Side-chain replacements in a minibinder against a Piscirickettsiaceae membrane fusion protein

The target was a membrane fusion protein with a biotin-lipoyl like domain, from Piscirickettsiaceae, possibly represented here by a single domain: MKTTGWKAIVVMGLCWFSLQAWAAQTIQIGALVSGQVDEVLVQEGDRVEKGQLLLRISHPPFWAKLEAAKAQAAASKARYDDAKIELEQALDLYDRTVTAKRTLDAAQVAHDVAEQTYRKAQADVRYYQGWAGYYRIKAPVAATVSAIKTPKGATVFKEHTPMLELTPE

The starting design was an 87-residue minibinder: SLHGLPLPPYYHDPYLDEFYNFLTEELAIAEKMAADPELAAKYDGEEVEITEEIFDPIREMMRKRFPDPYADKLIELLDKIEALVLQ

Predicted complex (target, then binder):
């Protein structure tokens, strides 16, 4: 099929730039959390698959905070579940003209506070879970390990301490 | 972050920025040429067969070379360029 010259220019540029992507460019993996390298699971020259665990960073205070957040979420859920039952009972009694509106209003406030306390506790768990991945370093693409800059026992700092270099396939 | 794309927190690939910028520029050129046949006619040259077979290896390379959220964005740009070139 015939095509215009500008189409050929665009396609040749794409092909050229794509060939440059096959050229050896290393990917640098650095620390965004502080801690100590606990385990290096690969060696220089190893071929790694996408998602393969490469390195773990130890920072026990972080895991303690995550567990505390989970415990608080569990406690807050229990309080919220109880407040839901109490509100349901207060609504039923109020509808039967057995209890005062003030008593119903108090149960409603307690329920609303417990609900928001639980939602905050859930958000705190999600916050720490979002950080947990930074302690377990995985290969973003299939690659060969070109360099390991942080052996087991090395201290890393959250300002992009270099840890690994990978050469993509 | 790369042009609004999230970056992995421990990942740095300087080629990703270059490729994204290049694709954005190529898309702009293709859009301009598709919209202006008189301008496009100034670039008439030798006949070259262009089929989707040229784009498929590029798309596959993008999936292998770059992490999925970035590969998806690059492929989105490539697909737009392909549509303009193959029309």
């Amino acid at each position: 099929m015939k095509t215009t010259g500008w189409k050929a220019i665009v396609v040749m540029g794409l092909c050229w730039f794509s060939l440059q992507a096959w050229a050896a460019q290393t990917i640098q993996i650095g620390a965004l959390v502080s801690g100590q390298v606990d385990e290096v699971l690969v060696q220089e020259g190893d071929r790694v698959e996408k998602g393969q665990l490469l390195l773990r960073i130890s920072h026990p205070p972080f895991w303690a905070k995550l567990e505390a957040a989970k415990a608080q979420a569990a406690a807050s859920k229990a309080r919220y579940d109880d407040a839901k039952i109490e509100l349901e009972q207060a609504l039923d009694l109020y509808d039967r003209t057995v209890t005062a509106k003030r008593t119903l209003d108090a149960a409603q406030v307690a329920h609303d506070v417990a609900e928001q306390t639980y939602r905050k506790a859930q958000a705190d768990v999600r916050y720490y879970q979002g950080w947990a991945g930074y302690y377990r370093i995985k290969a973003p693409v299939a690659a060969t390990v070109s360099a390991i800059k942080t052996p087991k026992g090395a201290t890393v700092f959250k300002e992009h301490t270099p840890m690994l270099e990978l050469t993509p396939e | 972050s790369l042009h609004g794309l999230p970056l992995p927190p421990y990942y740095h690939d300087p080629y990703l920025d270059e490729f994204y910028n290049f694709l954005t520029e190529e898309l702009a050129i293709a859009e301009k040429m598709a919209a202006d046949p008189e301008l496009a006619a100034k670039y008439d040259g030798e006949e070259v067969e262009i089929t989707e077979e040229i784009f498929d290896p590029i798309r596959e390379m993008m999936r292998k070379r770059f992490p999925d959220p970035y590969a998806d964005k690059l492929i989105e740009l490539l697909d737009k360029i392909e549509a303009l070139v193959l029309q």

The site had two parts. The target's largely nonpolar N-terminal helix, including Trp6, Val11, Leu14, Phe17 and Trp22, lay against the binder's helices. Beyond it, the target strand from Ile27 to Gly30 paired with binder residues 10 to 12, near target Tyr134, Ile137 and Pro140. All structures and changes in binding described here were computed, not measured. Each candidate was built from, and compared with, the best design so far, called the template.

1. Replacing proline 9 with leucine and tyrosine 11 with aspartate gave a candidate predicted to bind more weakly. Binder Pro9 had rested on target Leu32 and Tyr134, and binder Tyr11 on target Ile27 and Pro140. The candidate could not be placed reliably, so its contacts were unknown. A charge in place of an aromatic ring plausibly suited this nonpolar patch poorly, but the replacements were not separated.

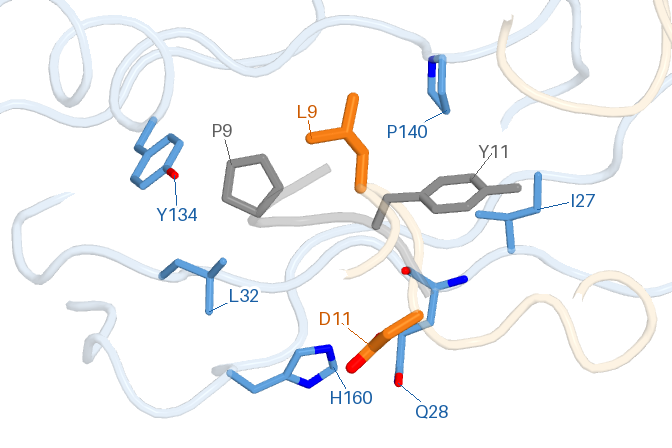
Proline 9 to leucine and tyrosine 11 to aspartate, laid onto the template's pose near target Ile27, Leu32, Tyr134 and Pro140, with old side chains gray, new ones orange and target residues blue. Each close-up shows one of several predicted models, with close polar atoms joined by dashes; a bond that most other predictions lack is treated as absent in the text.

2. Valine 48 to tyrosine was predicted to be tolerated. This binder loop residue still leaned on target Ala8 and added a main-chain hydrogen bond with target Thr3. The larger ring found no further partner, and the template was unchanged.

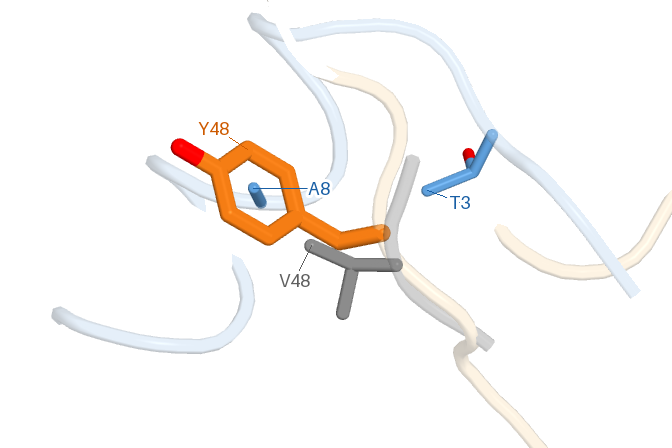
Valine 48 to tyrosine, beside target Thr3 and Ala8.

3. With methionine 33 changed to isoleucine and isoleucine 50 to asparagine, predicted affinity stayed about level. The new Ile33, in the binder's first helix, covered target Trp6 as methionine had. In the binder loop, Asn50 gave up packing against target Thr3, Lys7 and Val11 but formed a backbone hydrogen bond with target Met1, perhaps in compensation. Neither replacement was kept.

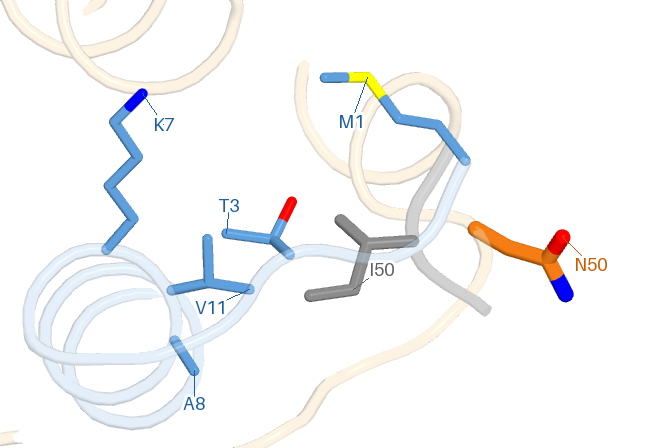
Isoleucine 50 to asparagine, with target Met1, Thr3, Lys7 and Val11.

4. Glutamate 49 to threonine was expected neither to help nor to hurt. Both side chains only grazed target Met1 from their binder loop, so the lost charge had apparently contributed little. The starting design remained the template.

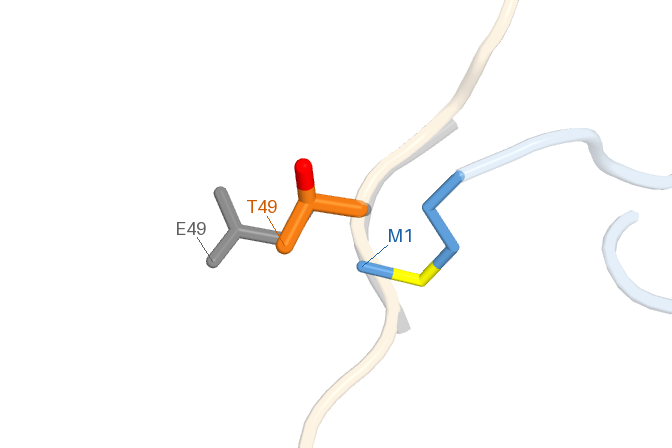
Glutamate 49 to threonine, near target Met1.

5. Aspartate 13 to isoleucine was predicted to be advantageous. This position, just after the binder strand, lay against target Ile27 both before and after. A branched hydrocarbon is a natural neighbour for isoleucine, whereas a carboxylate is costly to shield from water, which probably explained the gain. Binder Leu7 also picked up contacts with target Trp131 and Tyr134. The candidate became the template.

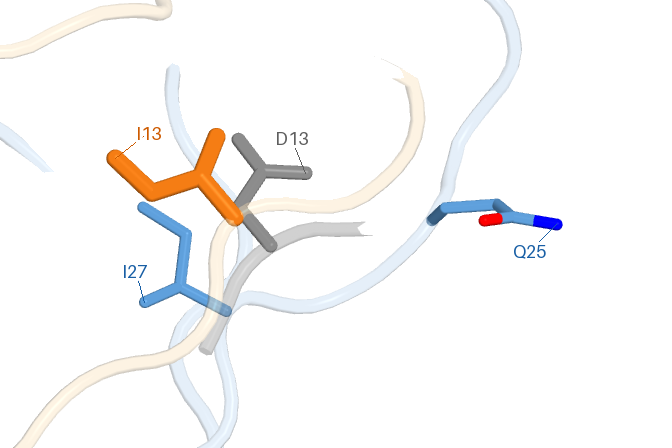
Aspartate 13 to isoleucine, with target Gln25 and Ile27.

6. Proline 9 to glutamine left predicted binding essentially unchanged and was not retained. Either residue, just ahead of the binder strand, merely brushed target Leu32. Binder Leu7 lost its contacts with target Trp131 and Tyr134 at no evident cost.

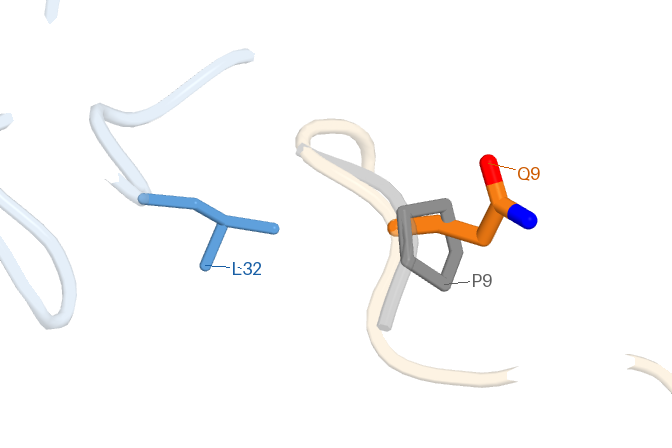
Proline 9 to glutamine, near target Leu32.

7. Tyrosine 15 to phenylalanine, together with arginine 65 to methionine, performed much like the template in silico. Binder Phe15 sat more fully on target Phe17, Gln20 and Ala21 than the tyrosine had. In the binder's third helix, Met65 lay against target Ala21 and Trp22 but could not reproduce the arginine's hydrogen bonds to the backbone of target Trp22 and Pro168. Gain and loss may have cancelled, and the pair was set aside.

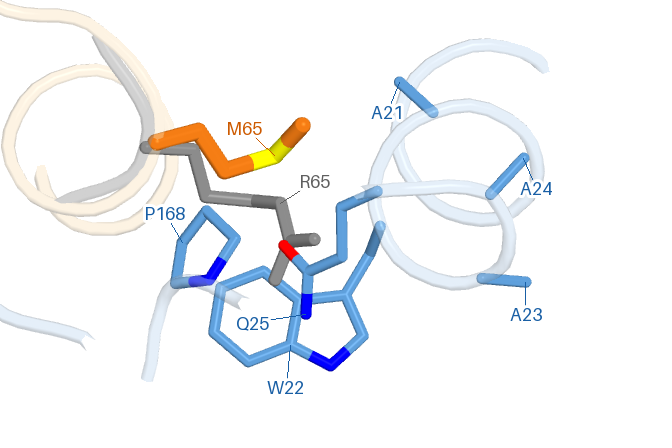
Arginine 65 to methionine, among target Ala21, Trp22, Gln25 and Pro168.

8. A candidate combining alanine 40 to leucine, methionine 61 to lysine and glutamine 87 to isoleucine was predicted to bind far more weakly. Binder Met61 had spanned target Ser18, Ala21 and Trp22, while lysine reached only Trp22. The binder's last residue lost its backbone hydrogen bond to target Lys7. Binder Leu40 made only glancing contact with target Thr4 and Trp6, and binder Tyr43 came away from Trp6. Charge against the target helix or crowding near Trp6 could each have contributed.

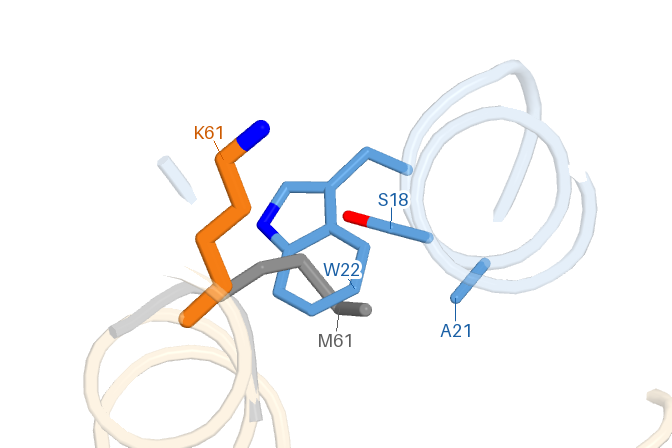
Methionine 61 to lysine, facing target Ser18, Ala21 and Trp22.

9. Leucine 7 to histidine and isoleucine 50 to alanine were predicted to be tolerated as a pair. Binder His7 met target Gly130 in place of Trp131 and Tyr134. Binder Ala50 no longer reached target Lys7 or Val11, but kept its contact with Thr3 and its backbone bond with Met1. New hydrogen bonds from the binder's main chain at Glu46 and Val48 to target Gly5 and Thr3 may have offset these losses. The template stayed the same.

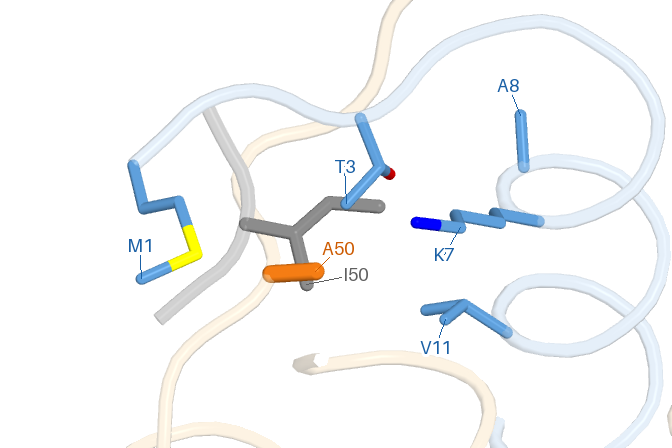
Isoleucine 50 to alanine, with target Met1, Thr3, Lys7 and Val11.

10. When proline 9 to glutamine was combined with phenylalanine 22 to asparagine, predicted affinity was higher. Binder Gln9 now lay against target Ile29 and Ile137 and hydrogen-bonded to the backbone of Lys138. In the binder's first helix, Asn22 kept only target Phe17 of the ring's former partners, losing Gly13 and Leu14, while binder Glu26 gained contact with target Gly13 and Phe17. Since Gln9 alone had made no difference in candidate 6, the gain presumably needed Asn22, whose smaller size may have let the helices settle together. Both replacements were carried forward.

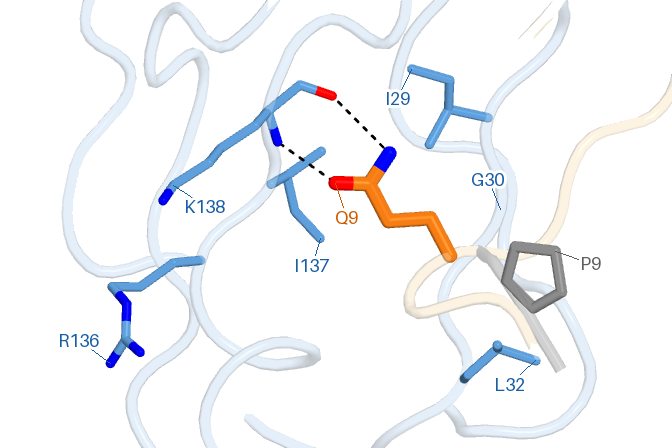
Proline 9 to glutamine, with target Ile29, Leu32, Ile137 and Lys138.

11. The candidate bearing leucine 7 to glutamine and isoleucine 29 to phenylalanine underperformed in silico. Binder residue 7 lost its backbone hydrogen bond to target Tyr134 and had no stable partner. Binder Phe29 extended the isoleucine's contact with target Val10 to Trp6 and Ile9, but binder Glu26 lost target Val10 and Phe17. The broader aromatic contact did not make the pair worth keeping.

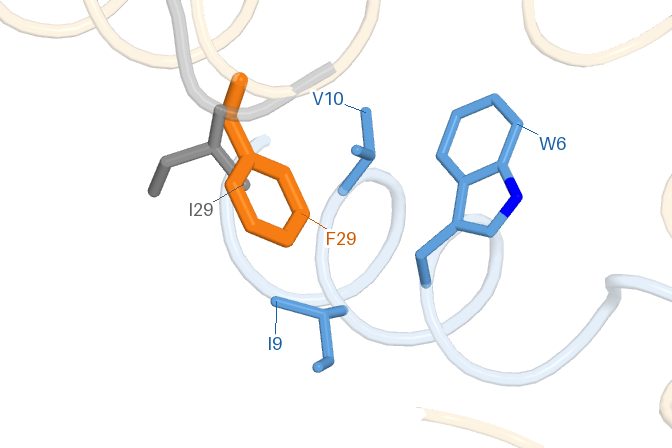
Binder isoleucine 29 to phenylalanine, against target Trp6, Ile9 and Val10.

12. Histidine 12 to serine with aspartate 44 to threonine was expected to hurt. In the binder strand, serine preserved the backbone pairing with target Gln28 but lost the ring's packing against that residue. Binder Thr44, in a loop, came only marginally near target Gly5. Neighbouring binder residues Tyr11 and Ile13 also lost target Ile29 and Ile27, respectively, suggesting a looser strand, although neither replacement was tested alone.

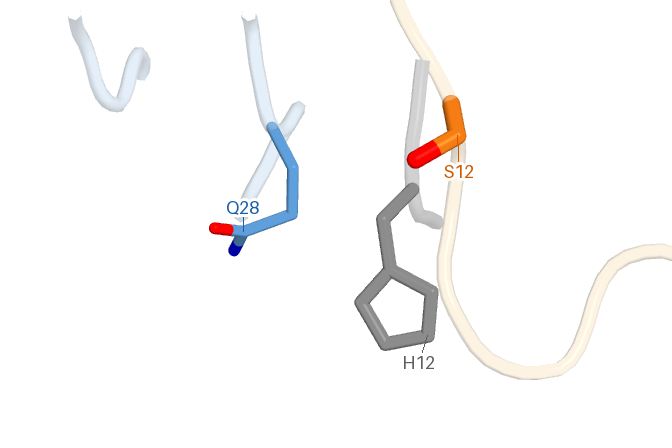
Histidine 12 to serine, opposite target Gln28.

13. Arginine 65 to leucine was predicted to be damaging. Binder Arg65 had hydrogen-bonded to the backbone of target Trp22, Pro168 and Glu169. Leucine lay against target Ala21, Trp22 and Gln25, but its side chain could donate no such bonds. Their loss was a likely cause, though methionine had also lacked them in candidate 7, where its flexibility, the accompanying Phe15 or the earlier template may have hidden the cost.

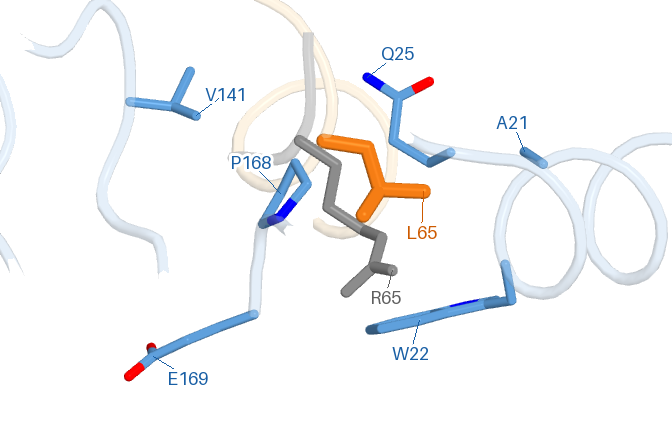
Arginine 65 to leucine, with target Trp22, Gln25, Pro168 and Glu169.

14. Predicted affinity was much lower with proline 37 changed to alanine, alanine 40 to methionine and isoleucine 50 to valine. In the binder's second helix, position 37 had no lasting target contact in either form, while Met40 pressed on target Trp6. Binder Val50 kept target Val11 but lost Lys7. Larger changes at position 50 had been tolerated, so suspicion fell more on the lost proline or on bulk at position 40, which candidate 8 had shared.

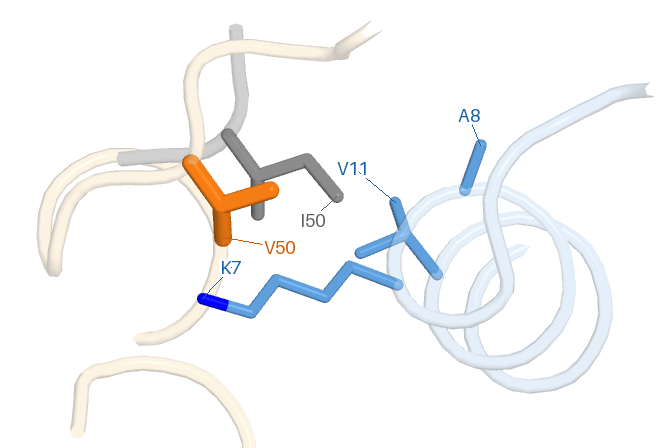
Isoleucine 50 to valine, near target Lys7, Ala8 and Val11.

15. Leucine 7 to glutamine, now made alone, was predicted to weaken binding. The residue again lost its backbone bond to target Tyr134, and distant binder Arg65 lost bonds to target Gln25 and Pro168. This replacement could therefore have accounted for candidate 11. The contacts did not fully explain the result, since the Tyr134 bond had been lost harmlessly from an earlier template.

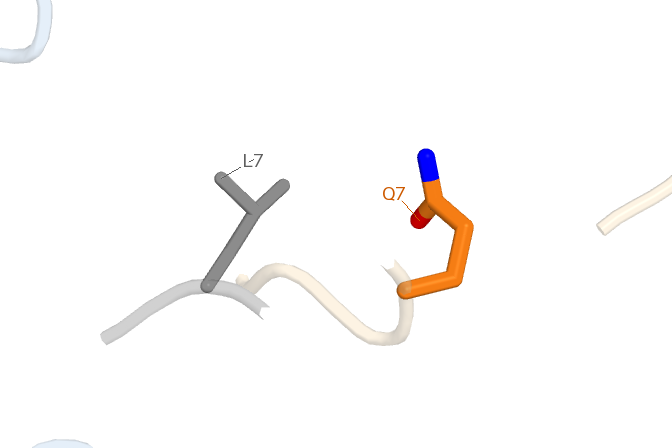
Leucine 7 to glutamine, with the old binder laid onto the new pose and no target residue close enough to draw.

16. Asparagine 22 back to phenylalanine, accompanied by glutamate 26 to asparagine, underperformed by a wide margin in silico. Binder Phe22 regained target Gly13 and Leu14 alongside Phe17. Binder Asn26, one turn along the helix, lost target Gly13 and Phe17 and scarcely reached Val10. The result agreed with a preference for a smaller residue at position 22, without excluding harm from Asn26.

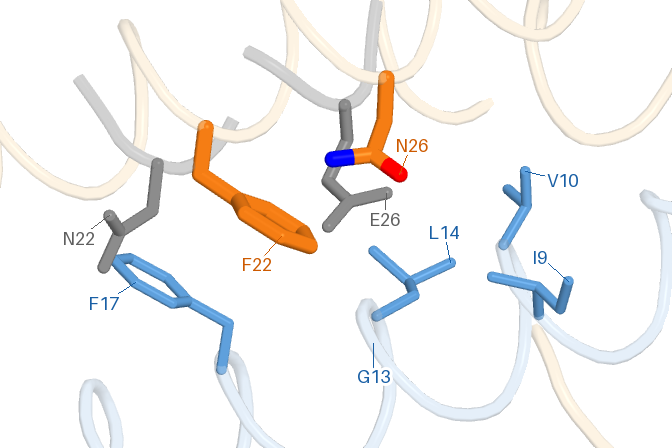
Asparagine 22 to phenylalanine and glutamate 26 to asparagine, facing target Val10, Gly13, Leu14 and Phe17.

17. Glutamate 26 to serine, glutamate 49 to aspartate and phenylalanine 66 to tyrosine together yielded a candidate predicted to bind more tightly. Binder Ser26 only skimmed target Val10 and Phe17, but removed a charge from beside that nonpolar face. Binder Asp49, unlike the glutamate, lay against target Met1 and hydrogen-bonded to the backbone of Lys2. In a binder loop, Tyr66 exchanged contact with target Gln25 for light touches on Ala21 and Val141. No single replacement could be credited, and all three entered the template.

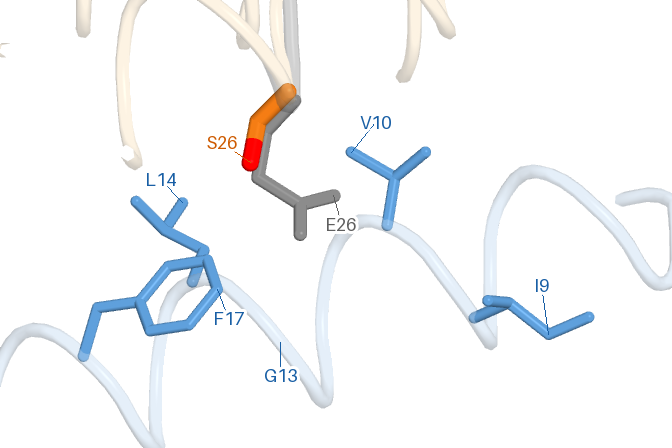
Glutamate 26 to serine, with target Val10, Gly13 and Phe17.

18. Leucine 84 to lysine lowered predicted affinity and was not kept. Both residues, in the binder's last helix, lay at the fringe of target Trp6 and Lys7, so direct contacts explained little. Repulsion from target Lys7 or poorer packing within the binder were possible causes.

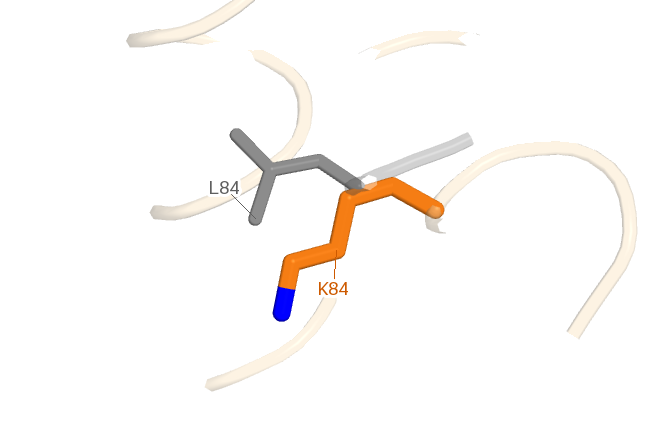
Leucine 84 to lysine, with no target residue close enough to draw.

The best design overall was candidate 17, which carried Gln9, Ile13, Asn22, Ser26, Asp49 and Tyr66. It was predicted to bind far more tightly than the starting design, with a confidently modelled interface: SLHGLPLPQYYHIPYLDEFYNNLTESLAIAEKMAADPELAAKYDGEEVDITEEIFDPIREMMRKRYPDPYADKLIELLDKIEALVLQ

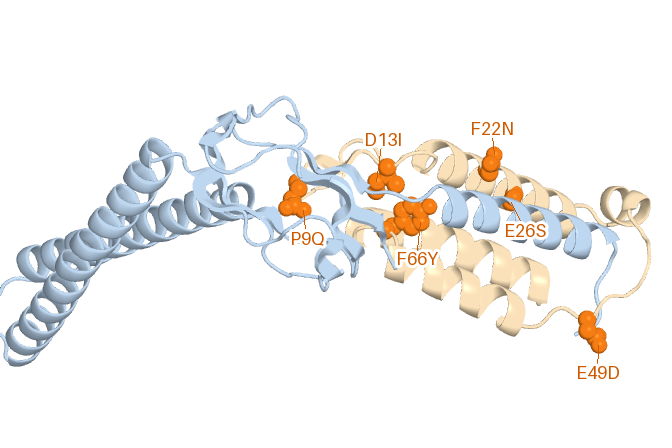
The whole final complex, with the target pale blue, the binder pale orange and side chains that differ from the start as orange spheres.

The predictions favored a binder that held both the target's strand and its N-terminal helix. At the strand, binder Tyr10 and His12 paired with target Gly30 and Gln28, while binder Tyr11 and Ile13 covered target Ile27. A nonpolar residue in place of aspartate at binder position 13 was the only gain traced to a single replacement. Along the helix, binder Met33 and Tyr43 covered target Trp6; binder Phe55, Ile58 and Leu78 met target Leu14; and binder Met61 lay on target Ser18 and Trp22. Facing target Phe17, the favored combinations had compact, uncharged residues at binder positions 22 and 26. At the margins, binder Arg65 and Asp49 bonded to the target backbone, and binder Asp68 formed a salt bridge with target Lys50.

The predictions argued against glutamine at binder position 7, leucine at 65 and lysine at 84, each tested alone. With less certainty, because other replacements accompanied them, they disfavored charge at binder positions 11 and 61, serine at 12, a return to phenylalanine at 22 and bulk at 40.